# Side-chain swaps in an antibody Fv against Brachyspira CheW

The target is the chemotaxis protein CheW from Brachyspira.

Target sequence: MLDNQKINASEIAQIGGVGIGAEENASTEPSQQFLVFKIDNEEYALDVLSIEGIVGVTTITPVPGSPKYMRGLINLRGNILHIVDIRMRFGLERRDDRSIENDVIIVISTSNRRFGILADMVSDVITVYESQMTATPIANVSGLQISNVIRLENKIIMVLPIEDIVKSNDAISKAIV

Starting Fv, heavy chain (HC) and light chain (LC), each numbered sequentially: VH: QVQLQESGPGLVKPSETLSLTCTVSGFSVSDNLLHWVRQAPGKGLEWLGVILGENVGHYNTPFTSRLTISVDTSKNQFSLKLSSVTAADTAVYYCARYGESSFLHWGQGTLVTVSS VL: EIVLTQSPDFQSVTPKEKVTITCRASQSVGNNLHWYQQKPDQSPKLLIKHATQSMSGIPSRFSGSGSGTDFTLTINSLEAEDAATYYCQQTNKLPLTFGQGTKLEIK

All structures and binding outcomes described here come from computation rather than measurement.

## 1. HC E100T

Swapping glutamate for threonine in CDR-H3, HC E100T, ranks lower than the starting design. The swap removes a negative charge and shortens the side chain. Neither version can be placed reliably on CheW, so contacts cannot explain the drop, and HC E100 stays.

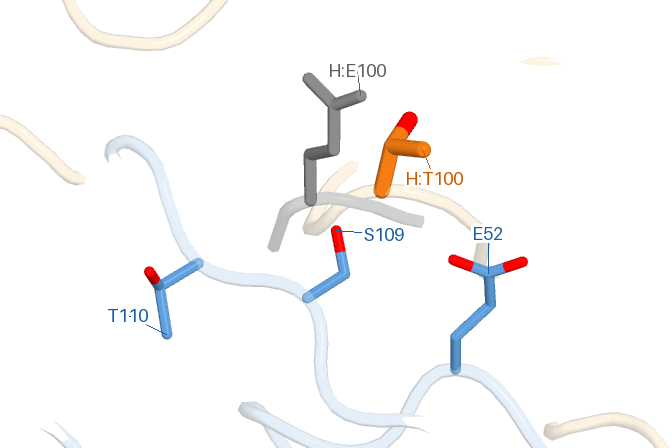
HC E100T, with the old side chain in gray, the new one in orange, and target E52, S109 and T110 in blue. The close-ups each come from a single predicted structure, whose polar contacts are dashed; the discussion ignores those that don't recur across predictions.

## 2. HC S30N

HC S30N, in CDR-H1, leaves the ranking about where it was. Asparagine is a somewhat larger polar residue than serine, with more hydrogen-bonding options, but it finds no consistent partner on the target. The starting design remains the best so far.

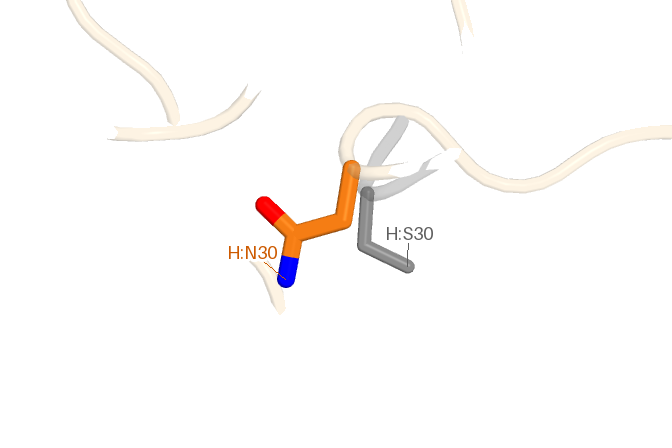
HC S30N, with the old binder laid onto the new pose and no target residue near enough to draw.

## 3. LC L94V

The CDR-L3 swap LC L94V is predicted to bind worse. Valine keeps the position hydrophobic but is shorter than leucine and branches closer to the backbone. Lost reach could matter, although the binding mode is too uncertain in both designs to tell. Leucine is kept.

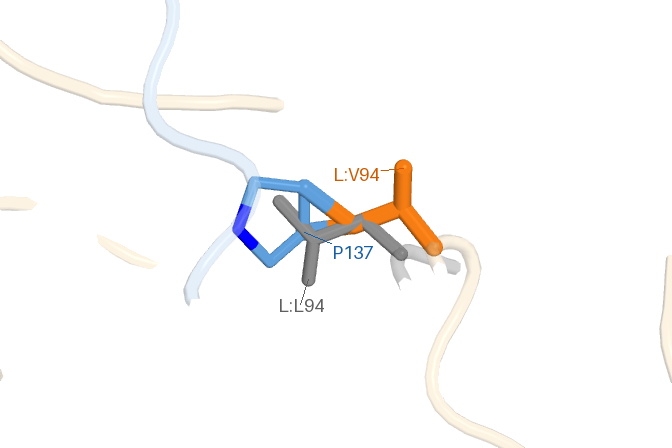
LC L94V near target P137, with the old binder superimposed on the new pose.

## 4. LC H50N

With LC H50N in CDR-L2, the modelled interface deteriorates. Asparagine can mimic some of histidine's hydrogen bonds but lacks its flat ring. Neither design docks convincingly, which leaves the cause open, and the swap is dropped.

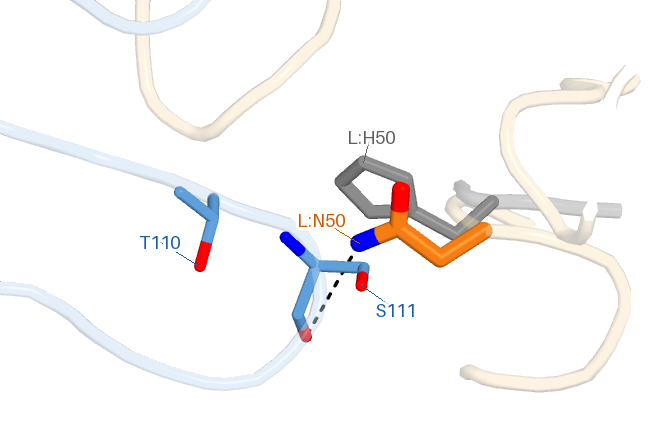
LC H50N with target T110 and S111.

## 5. LC L94S

Back in CDR-L3, LC L94S is predicted to be damaging. Again there is no dependable pose to inspect. Since both nonpolar valine and polar serine fall below leucine, a reasonable inference is that this position benefits from a hydrophobic side chain of some length. LC L94 stays.

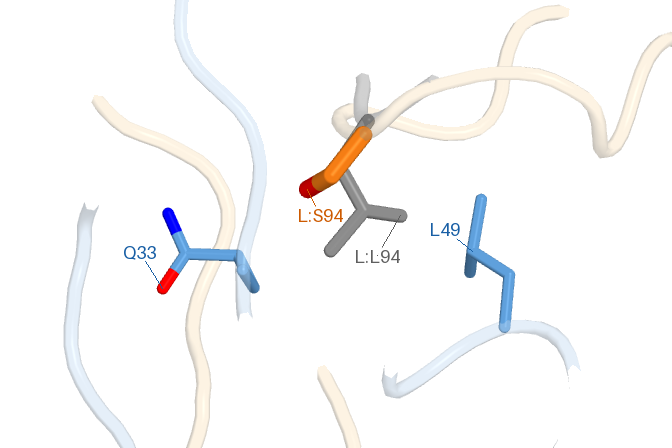
LC L94S with target Q33 and L49.

## 6. LC H50Q

LC H50Q puts glutamine into CDR-L2, and the variant ranks lower. The longer amide fails to replace histidine, just as the shorter one does. That suggests the ring itself is useful, though no trustworthy contacts are available for this comparison. The starting design is still the best so far.

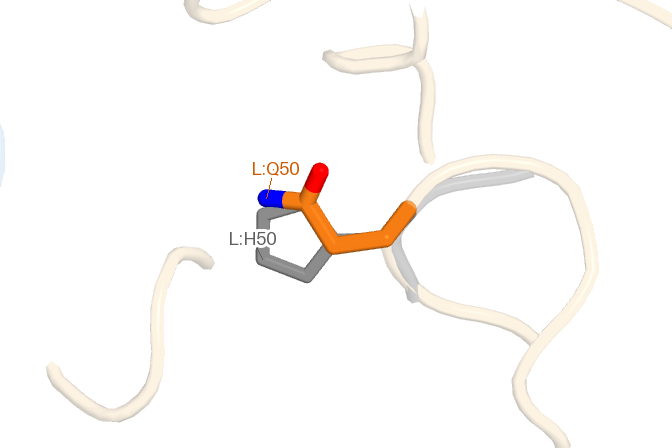
LC H50Q, with the old binder overlaid on the new pose and no target residue within drawing range.

## 7. HC V56F

HC V56F, in CDR-H2, is predicted to bind far better. With valine, the Fv has no well-defined position on CheW. With phenylalanine it does, and the new ring rests against target A9, Q33, V48 and V125.

Three of those residues are nonpolar, and glutamine offers methylene groups to pack against. A large aromatic side chain can plausibly cover this patch where valine is too short, burying hydrophobic surface and anchoring the loop. This variant becomes the best design so far.

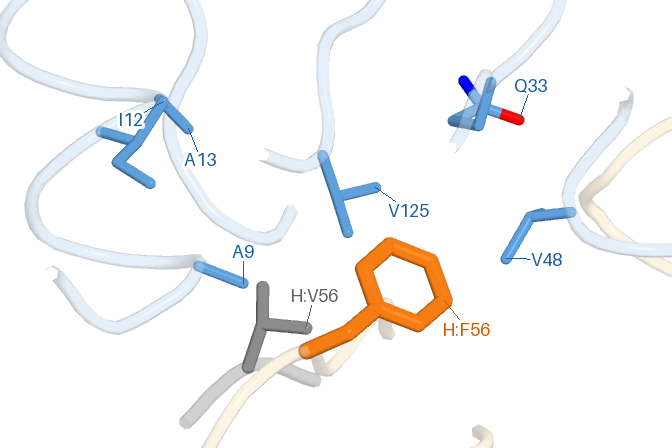
HC V56F among target A9, I12, A13, Q33, V48 and V125.

## 8. HC L33R

Adding HC L33R in CDR-H1 makes the design rank far lower. The leucine lies against target I51, while its backbone hydrogen-bonds to the backbone of target E52. With arginine, the model no longer settles on a binding mode.

A positive charge might look attractive so near a glutamate, but the bond to target E52 is a main-chain one, and the side chain's partner is an isoleucine. Arginine is probably too long and too polar for that spot. HC L33 is retained.

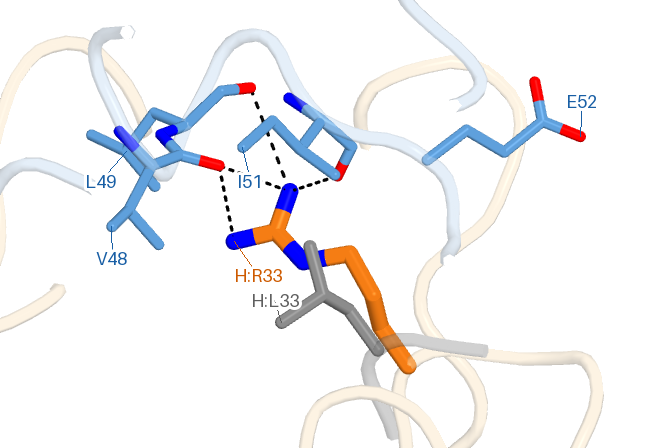
HC L33R with target V48, L49, I51 and E52.

## 9. HC G57R

The modelled interface improves with HC G57R in CDR-H2. Glycine only grazes target A9, and arginine makes no persistent contact with the target, so direct contacts do not explain the gain.

The pose does shift. Replacing flexible glycine may restrict the loop beside HC F56 and change how the Fv sits, but that is conjecture. The swap is carried forward together with HC V56F.

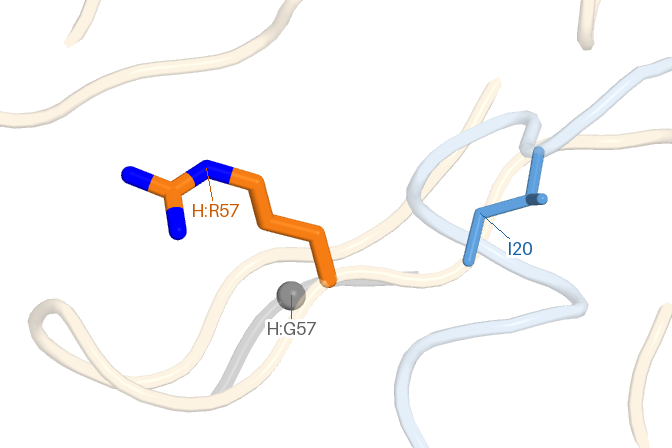
HC G57R with target I20.

## 10. HC Y59K

Further along CDR-H2, HC Y59K is predicted to be tolerated, ranking about level with the best design so far. Neither tyrosine nor lysine engages CheW consistently, which may be why such different side chains are interchangeable. The pose moves and HC L52 comes to rest on target I54, without a net benefit. The swap is not kept.

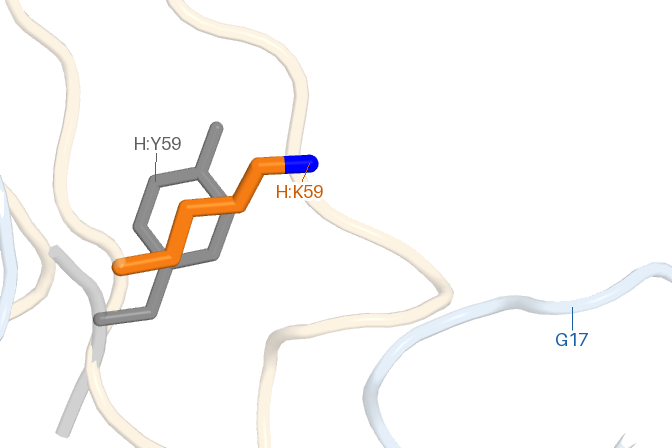
HC Y59K with target G17.

## 11. HC N32Y

HC N32Y, in CDR-H1, is predicted to be advantageous. Asparagine only brushes target E52 and G53, whereas tyrosine packs against E52, presumably laying its broad ring along the glutamate's carbon chain.

Other contacts change too. HC L33 regains its backbone hydrogen bond to target E52 and also packs against that residue, while HC L52 meets target I54. In exchange, HC D31 loses its packing on target I54, and HC S101 loses a hydrogen bond to the backbone of target S109. The gain may come from a closer fit around target E52. With HC N32Y added, this is the best design so far.

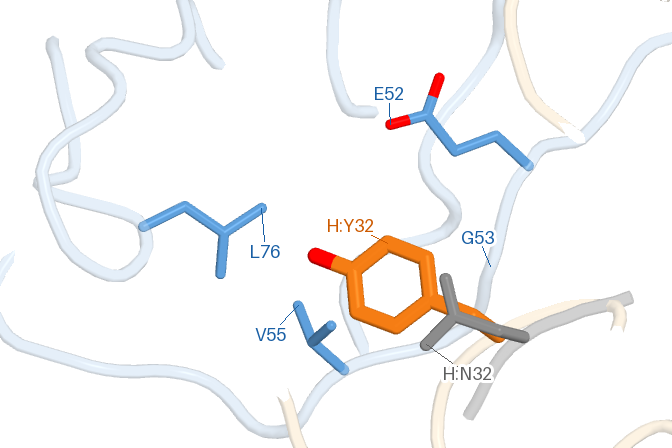
HC N32Y with target E52, G53, V55 and L76.

## 12. HC S28P

Predicted binding hardly changes with HC S28P in CDR-H1. Serine makes only glancing contact with target R77, and proline's ring sits more fully against it. Meanwhile, HC L33 stops packing on target E52. The two changes may offset each other, or both may be minor. Serine stays.

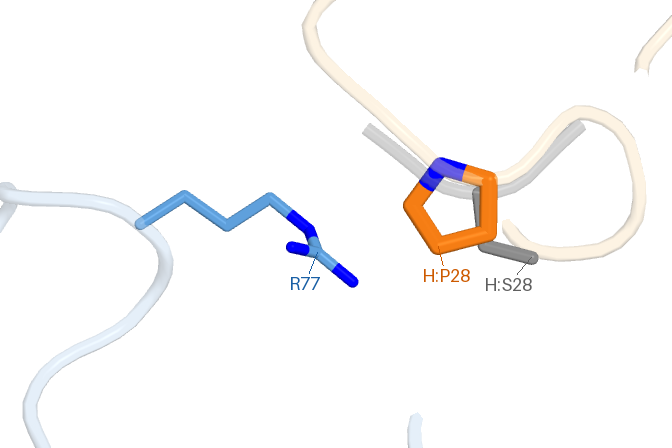
HC S28P beside target R77.

## 13. LC K93N

The variant carrying LC K93N in CDR-L3 ranks about the same as the best design so far. Lysine skims target P30, S31 and L49, while asparagine forms a hydrogen bond to the backbone of target S31. Such a bond often just replaces one to water, which could explain why it adds nothing here. The swap is left out.

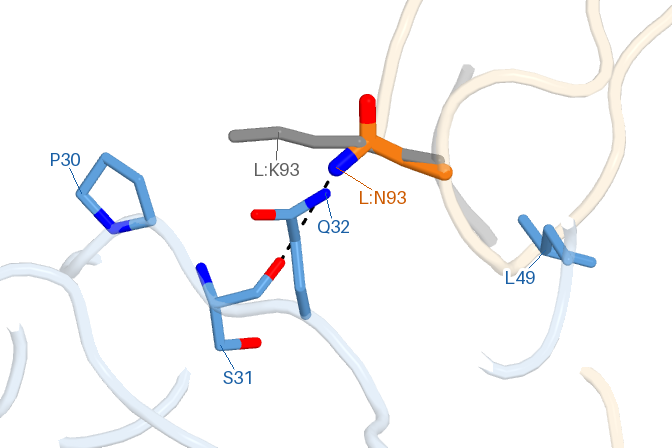
LC K93N with target P30, S31, Q32 and L49.

## 14. HC L33Y

HC L33Y, in CDR-H1, is predicted to bind far worse. Leucine nestles against target I51 and E52 and makes its main-chain hydrogen bond to E52. With tyrosine, the complex loses any reliable arrangement.

Tyrosine and arginine differ in charge and shape, but both are larger than leucine and have polar tips. Their shared outcome suggests a tight, nonpolar space where extra bulk keeps the two backbones apart. Leucine is kept.

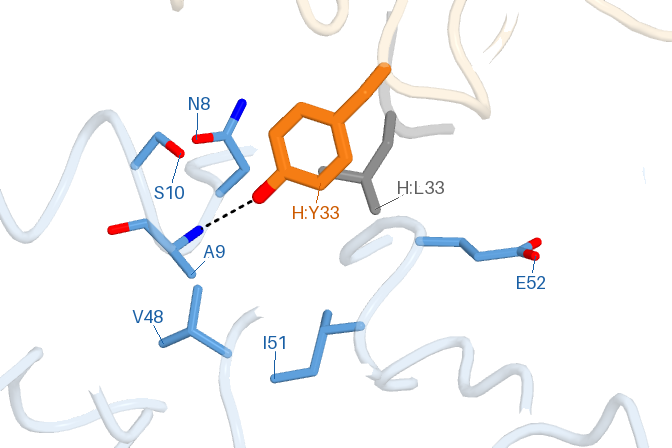
HC L33Y with target N8, A9, S10, V48, I51 and E52.

## The resulting design

The best design overall carries HC V56F, HC G57R and HC N32Y. It ranks far higher than the start, and its interface is predicted with confidence.

Final sequence: VH: QVQLQESGPGLVKPSETLSLTCTVSGFSVSDYLLHWVRQAPGKGLEWLGVILGENFRHYNTPFTSRLTISVDTSKNQFSLKLSSVTAADTAVYYCARYGESSFLHWGQGTLVTVSS VL: EIVLTQSPDFQSVTPKEKVTITCRASQSVGNNLHWYQQKPDQSPKLLIKHATQSMSGIPSRFSGSGSGTDFTLTINSLEAEDAATYYCQQTNKLPLTFGQGTKLEIK

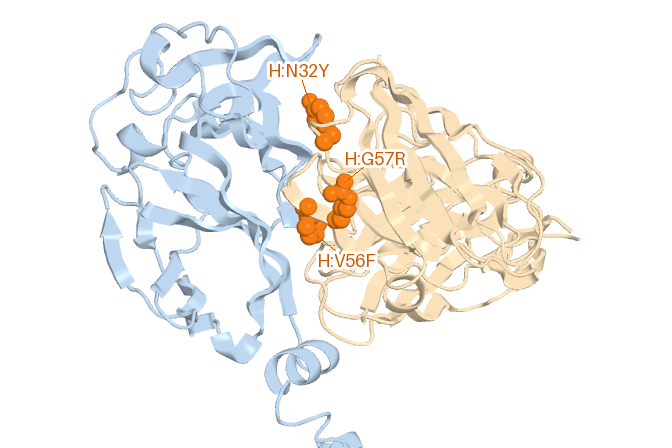
The whole final complex, with CheW in pale blue, the Fv in pale orange, and the side chains that differ from the start as orange spheres.

## What CheW wants from a binder

The predictions favor a large hydrophobic ring at HC 56, where phenylalanine covers target Q33, V48 and V125 and gives the largest gain. They also favor a close fit between CDR-H1 and target I51 to V55. HC D31 and L33 make backbone hydrogen bonds to the target strand at I54 and E52, respectively. Target E52 also receives packing from HC Y32 and a salt bridge from HC R97. Tyrosine is preferred at HC 32, and a medium-sized nonpolar leucine at HC 33.

Target L49 is another focus, with HC Y98, LC L94 and LC L96 packed around it, and HC Y98 and S101 bonded to its backbone. Elsewhere, HC E100 lies against target S109, and LC H50 against target S111, which also hydrogen-bonds with LC N31 and Q53. These contacts fit the preference for glutamate at HC 100, histidine at LC 50 and leucine at LC 94, although those comparisons come from designs with uncertain poses. Arginine is favored over glycine at HC 57, for no reason visible in its contacts.

Above all, the predictions argue against bulky, polar-tipped residues at HC 33, and then against shortening LC L94 or HC E100 and replacing the LC H50 ring with an amide. A single added contact, as at HC 28 or LC 93, is not necessarily enough to improve predicted binding.